The target is acylphosphatase.

Target sequence: MTDSVRLSVWVHGRVQGVGFRWWTRSRALELGLTGFARNTRDGRVHVIAEGPRDRCDKLLALLRSGNTPGRVDLVVEDWGAAQGELTGFEER

Starting binder: MSREEILDMGSLLSYLVVKFGDNKEKIMKELERIYKMDEKMRKNMNEFIEVLIELKKKFKPGASKQEIASVLFKKAVQMLKEMAAQ

Backbone model:
């Protein structure tokens, strides 16, 4: 039995003001993930997603796919245990 | 430093080293624009940047930027955690 995990992702590129957070939310909802995508003040998007590891893996692959709004230059991620505090998936 | 702050700074450090290579002055200037740092933190960041630059040099020519960034991120987070534990 697999517990939920927490995926923390920082996305670098031309990713603000181009519909990237909306796209990320749409993909995360299709995958049944909770969390959020937020713009940082320095131009990154920070994504938090919680759910089954395989679903989080799929989201990460989509963020790296080259098939996103804008242009993704680099994606780095950290994995942890789900905290269970998140409902839905938001743009912040 | 909280865990989230460590990861946030680690992400930025890894990106800046990939983007600016061995230009330590430019990397530090960009970092200072985003983070307010006292003298001790600034000294630590200079040391971390040098470590990351040297680590980047160990990759083969043509290694992907994403591969390099992932390795640098993990190293940056490690160093930041060690600093925060002191």
């Amino acid at each position: 039995m697999t517990d939920s995990v927490r995926l923390s992702v920082w996305v670098h590129g031309r990713v603000q003001g181009v519909g990237f957070r909306w796209w990320t939310r749409s993909r995360a909802l299709e995958l049944g993930l909770t969390g959020f995508a937020r713009n940082t003040r320095d131009g990154r998007v920070h994504v938090i997603a919680e759910g089954p590891r395989d679903r989080c893996d799929k989201l990460l692959a989509l963020l790296r796919s080259g098939n996103t709004p804008g242009r993704v230059d680099l994606v780095v991620e950290d994995w942890g245990a789900a905290q269970g505090e998140l409902t839905g998936f938001e743009e912040r | 430093m909280s865990r989230e702050e460590i990861l946030d700074m680690g992400s930025l450090l890894s990106y800046l080293v990939v983007k600016f290579g061995d230009n330590k002055e430019k990397i530090m200037k960009e970092l200072e624009r985003i983070y307010k740092m006292d003298e001790k933190m600034r000294k630590n960041m200079n040391e971390f940047i040098e470590v990351l630059i040297e680590l980047k040099k160990k990759f083969k020519p043509g290694a992907s930027k994403q591969e390099i960034a992932s390795v640098l991120f993990k190293k940056a987070v490690q160093m930041l955690k060690e600093m925060a534990a002191q």

Every structure and binding outcome here comes from a prediction model, not from measurement.

## Variant 1: K43->A

Would K43->A hurt how the binder sticks to the target?

Prediction: No, likely no real effect. Binder position 43, in helix 3, makes no steady contact with the target as either lysine or alanine. The starting design remains the parent, the best design so far and the base for each new variant.

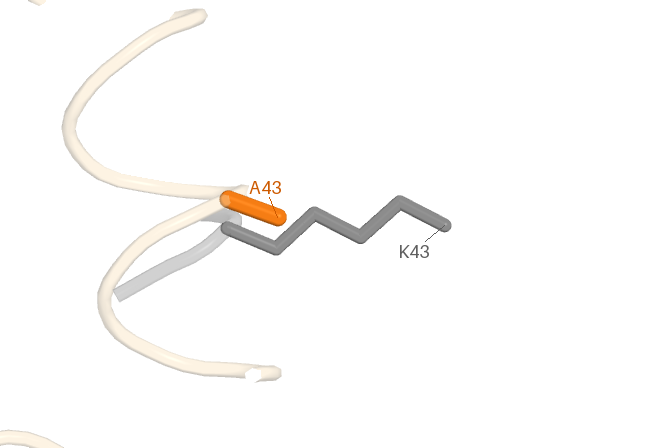
K43->A, with the old side chain gray and the new one orange; target residues, blue in these close-ups, are too distant to appear. Each close-up shows one of several predicted models, with close polar atoms joined by dashes; a bond that most other predictions lack is treated as absent in the text.

## Variant 2: Q66->K

Relative to the parent, would Q66->K be expected to raise or lower binding?

Prediction: Lower it, and by a lot. From helix 4, Q66 packs against target V75 and hydrogen-bonds to its backbone. Lysine gives up both contacts and lies against target R64, positive charge beside positive charge. The lost bond and the repulsion probably both matter.

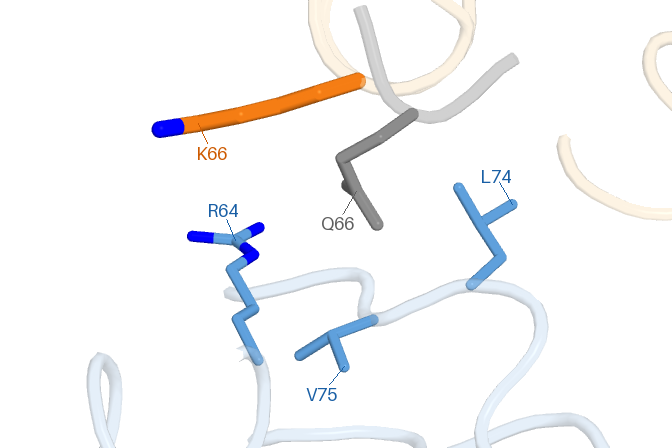
Q66->K with target R64, L74 and V75.

## Variant 3: L12->R and Q66->F

Should we expect L12->R with Q66->F to leave binding intact, or change it?

Prediction: Change it, much for the worse. L12, in helix 1, only grazes target H12, D42 and R44. The variant cannot be placed reliably on the target, so its contacts are unknown. Phenylalanine's side chain cannot hydrogen-bond to target V75, but the arginine may share the blame.

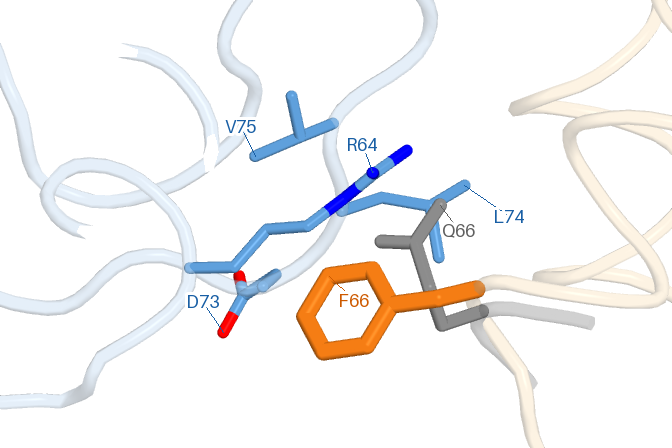
Q66->F with target R64, D73, L74 and V75.

## Variant 4: Y15->T and Q66->E

Does the variant with Y15->T and Q66->E outperform the parent?

Prediction: No, it underperforms. Threonine keeps Y15's packing from helix 1 against target H12 and L74. It also hydrogen-bonds to H12, while binder S11 stops doing so. E66 rests on target L74 and loses the bond to V75, plausibly because glutamate lacks glutamine's amide donor. Either edit could be responsible.

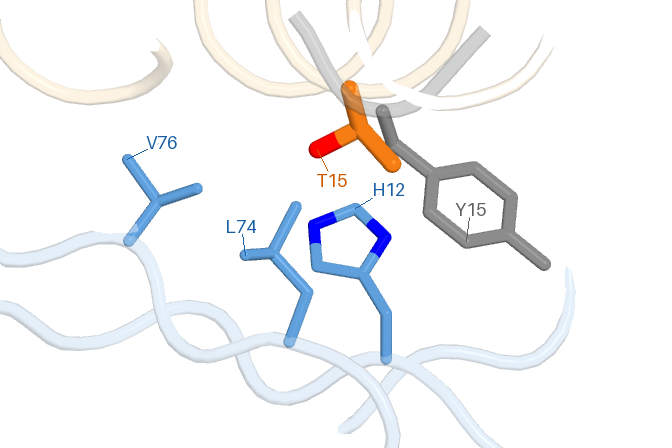
Y15->T with target H12, L74 and V76.

## Variant 5: A69->R and F73->S

Would A69->R with F73->S weaken the binder's hold?

Prediction: Yes, it's expected to hurt. In helix 4, A69 packs against target L74 and F73 against target V76. Arginine only brushes L74, and serine makes no steady contact. The binder shifts, and its L7 and S11 leave target W10. Losing hydrophobic packing may unseat it.

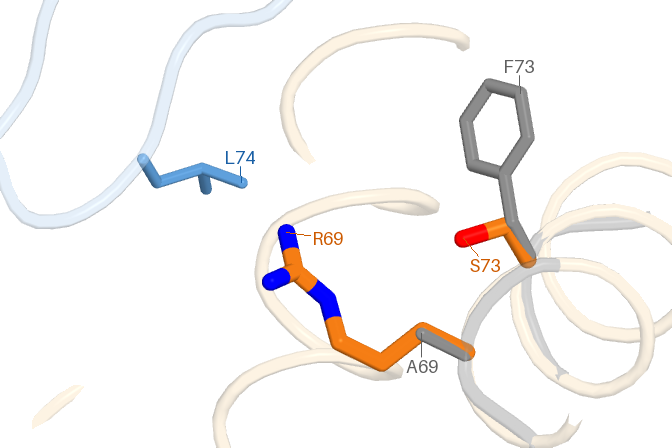
F73->S and A69->R with target L74, the old binder overlaid on the new pose.

## Variant 6: E4->F and Q66->Y

Would E4->F with Q66->Y raise or lower binding?

Prediction: Lower it sharply, most likely. In the parent, helix 1's E4 forms a salt bridge with target R38 and packs against target H46. The variant has no dependable modelled position. Trading two well-matched polar side chains for bulky rings could explain that.

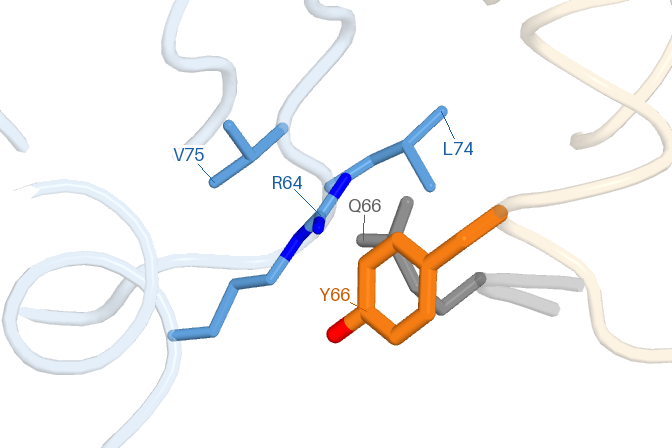
Q66->Y with target R64, L74 and V75.

## Variant 7: I34->Y

Should I34->Y leave binding intact, or change it?

Prediction: Leave it intact. I34, in helix 2, lies against D42 in a target loop. Tyrosine keeps that contact and adds packing and a backbone hydrogen bond with target R41. The extra contacts bring no clear gain, and the parent stays.

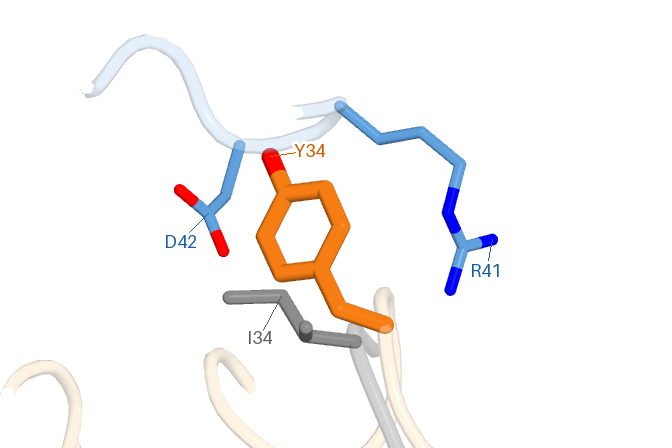
I34->Y with target R41 and D42.

## Variant 8: L7->N and K65->M

Is it fair to say that L7->N with K65->M beats the parent?

Prediction: No, it falls far short. L7, in helix 1, packs against target W10 and D78. Asparagine keeps only W10, and binder R3 loses its salt bridge to D78. Position 65, in helix 4, skims target L74 either way. A polar amide may suit the tryptophan ring poorly, though neither edit is tested alone.

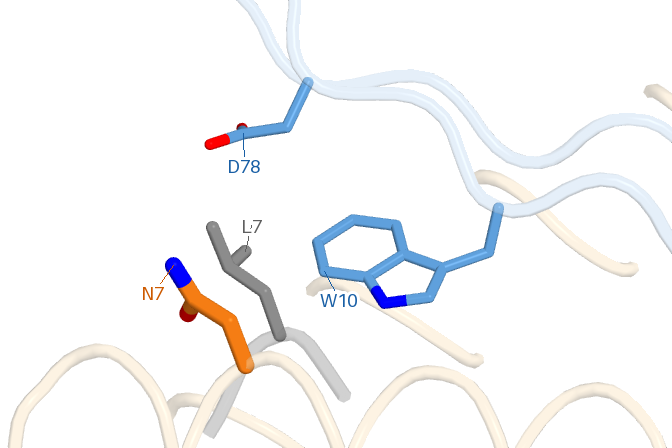
L7->N with target W10 and D78.

## Variant 9: E47->K

Would E47->K hurt binding?

Prediction: No, it should help, actually. Neither side chain at this helix 3 position touches the target steadily, so contacts don't explain the gain. The charge reversal might act through the binder's fold or longer-range electrostatics. This variant becomes the parent.

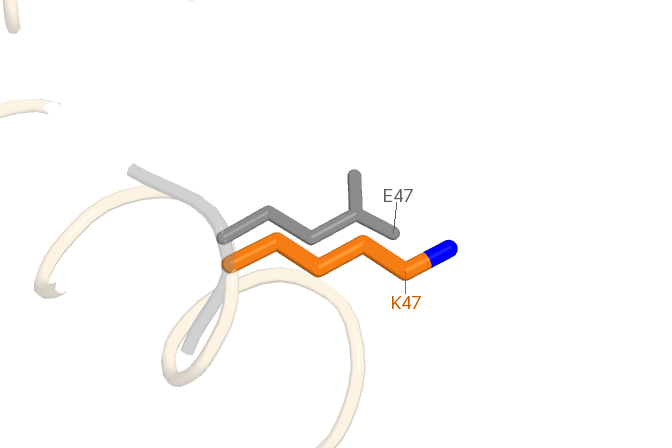
E47->K, with no target residue near enough to draw.

## Variant 10: L7->A and I34->V

Relative to the new parent, would L7->A with I34->V raise or lower binding?

Prediction: Neither; binding is likely about the same. Alanine still touches target W10, although binder positions 7 and 3 both lose target D78. Valine stays on target D42 and gains a backbone hydrogen bond with target R41. Small nonpolar residues seem acceptable here, but the edits are not kept.

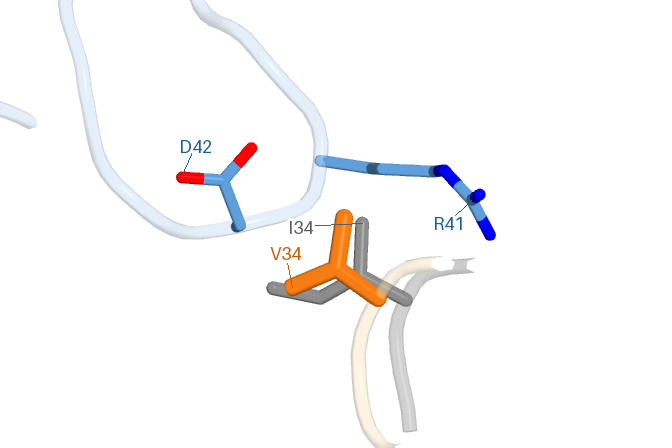
I34->V with target R41 and D42.

## Variant 11: I34->Y and F73->Y

Should we expect I34->Y with F73->Y to preserve binding, or change it?

Prediction: Change it, greatly for the worse. Y34 lies against target R41 and D42. F73 packs on target W10 and V76 in this parent; tyrosine keeps both and hydrogen-bonds to target D78. Meanwhile, binder V18 loses target L74. Since I34->Y alone was neutral in the earlier parent, suspicion falls on Y73, whose hydroxyl may be costly to bury.

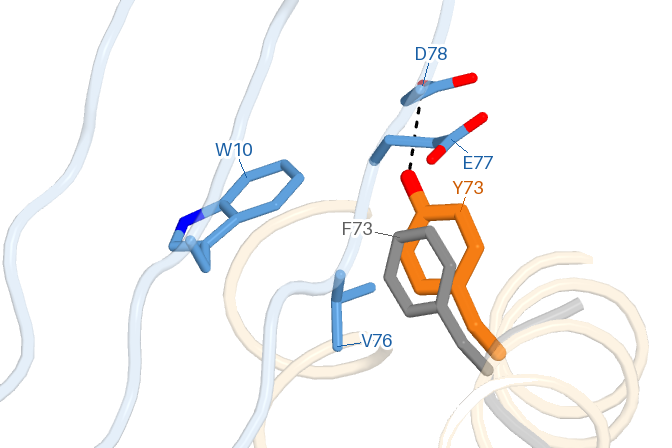
F73->Y with target W10, V76, E77 and D78.

## Variant 12: I34->V and F73->V

Does I34->V with F73->V outperform the parent?

Prediction: No, it does far worse. V34 keeps its contact with target D42, while V73 holds target V76 but no longer reaches W10. I34->V was tolerated in variant 10, so the missing aromatic ring is the likelier cause.

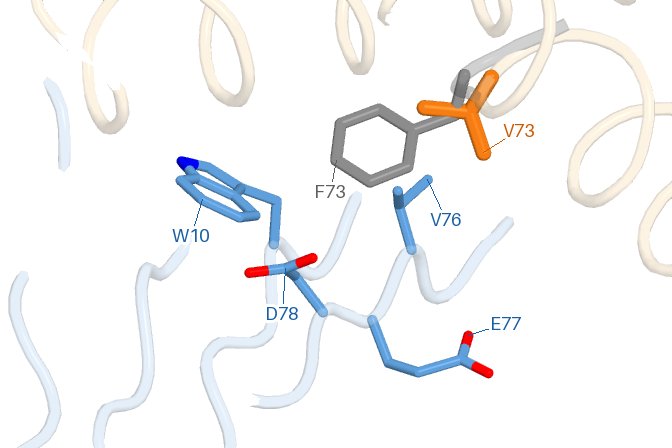
F73->V with target W10, V76, E77 and D78.

## Variant 13: L12->F and Y35->N

Would L12->F with Y35->N hurt how the binder sticks?

Prediction: Yes, it's predicted to hurt. Phenylalanine packs against target D42 and R44, making more contact than leucine did, but neighboring binder S11 loses its hydrogen bond to target H12. Binder loop position 35 swaps a glancing contact with target R44 for one with R41. The ring may crowd a polar patch, though N35 could also contribute.

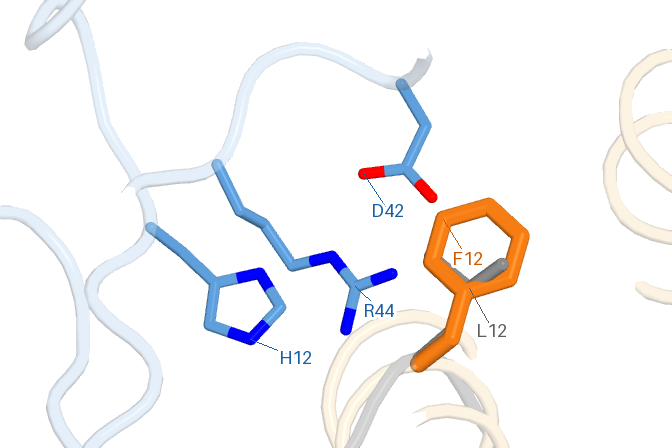
L12->F with target H12, D42 and R44.

## Variant 14: K36->P and A69->G

Would K36->P with A69->G be expected to raise or lower binding?

Prediction: Raise it, most likely. Binder loop position 36 has no steady target contact before or after. Glycine trades A69's packing on target L74 for light contact with L74 and V76. Elsewhere, hydrogen bonds appear from binder D8, S11 and Y15 to target W10, H12 and D73, respectively. Proline may stiffen the loop, or glycine may let the helices settle differently. Both edits pass into the new parent.

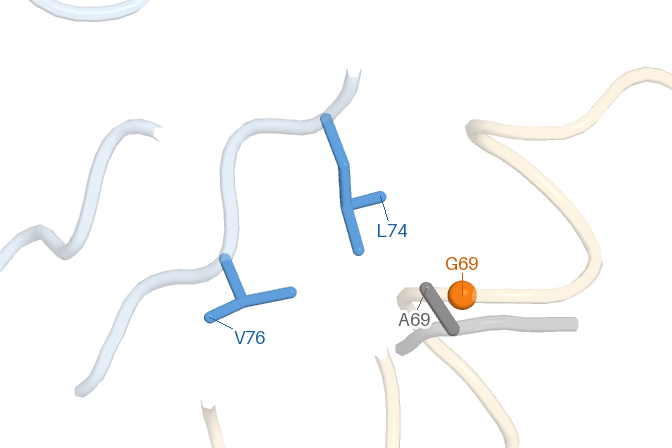
A69->G with target L74 and V76.

## Variant 15: I34->W and F73->Y

Should I34->W with F73->Y leave binding as it is, or change it?

Prediction: Change it, much for the worse. Tryptophan keeps target D42 and adds packing and a backbone bond with R41. Y73 extends beyond target V76 to W10 and again hydrogen-bonds to D78, but the newly gained bonds from binder S11 and Y15 disappear. As in variant 11, tyrosine is the suspect, although W34 is untested alone.

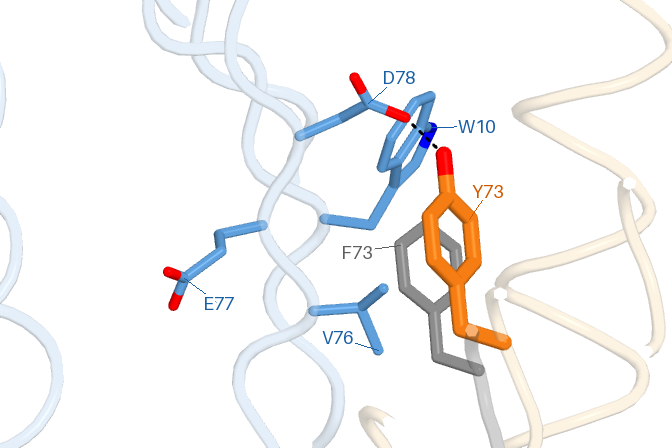
F73->Y with target W10, V76, E77 and D78.

## Variant 16: L7->S and Y15->D

Is it correct that L7->S with Y15->D outperforms the parent?

Prediction: No, it underperforms badly. The parent's L7 packs on target W10 and D78, while Y15 covers target H12, D73 and L74 and hydrogen-bonds to D73. The variant's placement is too uncertain to read contacts from. Both edits remove nonpolar surface, and aspartate could repel D73.

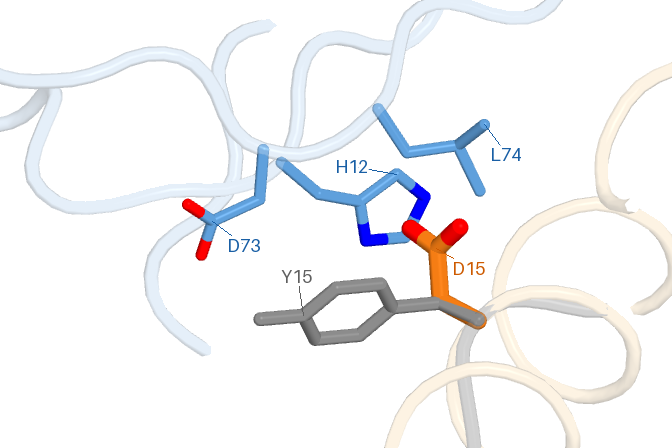
Y15->D with target H12, D73 and L74, the variant overlaid on the parent's pose.

## Variant 17: D8->S and K56->A

Would D8->S with K56->A hurt binding?

Prediction: No, it should help. In helix 1, D8 forms a salt bridge and a backbone hydrogen bond with target R44, and hydrogen-bonds to target W10. Serine keeps the backbone bond, replaces the salt bridge with a hydrogen bond and packs against W10, which binder L7 leaves. Binder E4 regains target R38 and H46. Position 56, in helix 3, has no steady target contact either way. A small neutral residue may fit better beside W10, but the credit cannot be divided. Both edits are kept.

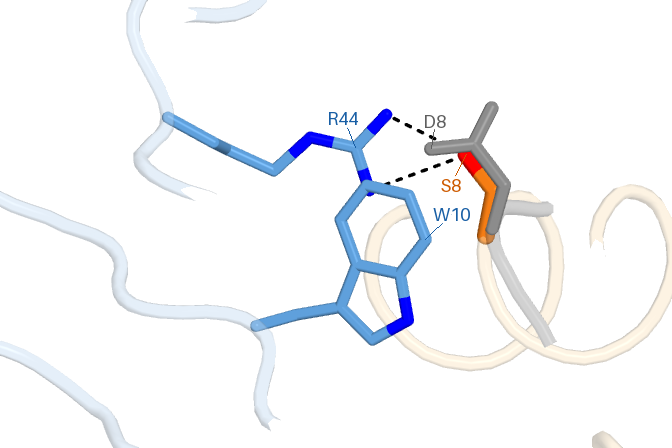
D8->S with target W10 and R44.

## What this target wants

The best design is variant 17, which carries D8->S, K36->P, E47->K, K56->A and A69->G. It is predicted to bind far better than the starting design, with a confidently modelled interface.

Final binder: MSREEILSMGSLLSYLVVKFGDNKEKIMKELERIYPMDEKMRKNMNKFIEVLIELAKKFKPGASKQEIGSVLFKKAVQMLKEMAAQ

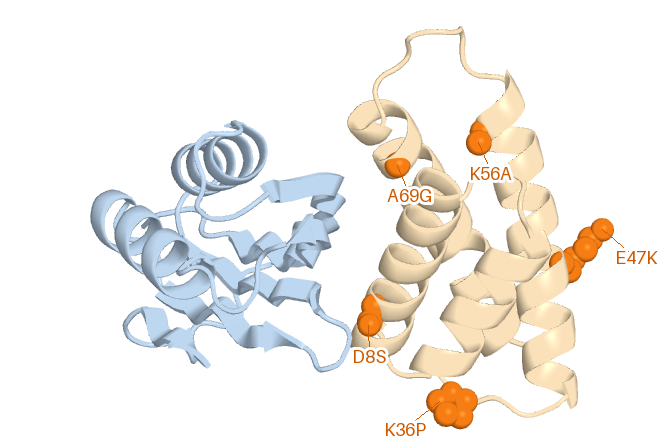
The final complex, with the target pale blue, the binder pale orange and side chains that differ from the start as orange spheres.

Binder helices 1 and 4 carry the interface, mostly against the target's strands. On helix 1, the predictions favor designs in which R3 and E4 meet the opposite charges of target D78 and R38. Small polar S8 and S11 rest on target W10 and hydrogen-bond to R44, with S11 also bonding to H12. Y15 covers target H12 and L74 and bonds to D73. Position 7 appears to prefer a nonpolar residue, even a small one.

On helix 4, the predictions favor glutamine at 66, bonded to the backbone of target V75, and phenylalanine at 73, packed on target V76. Every variant that replaces either fares worse, although only Q66->K is tested alone. They argue against positive charge beside target R64 and, less firmly, against larger side chains at binder positions 12 and 69.

Binder position 34 tolerates tyrosine or valine, but added contacts there bring no predicted gain. Positions away from the interface deserve attention too, since E47->K improves predicted binding without any steady contact with the target.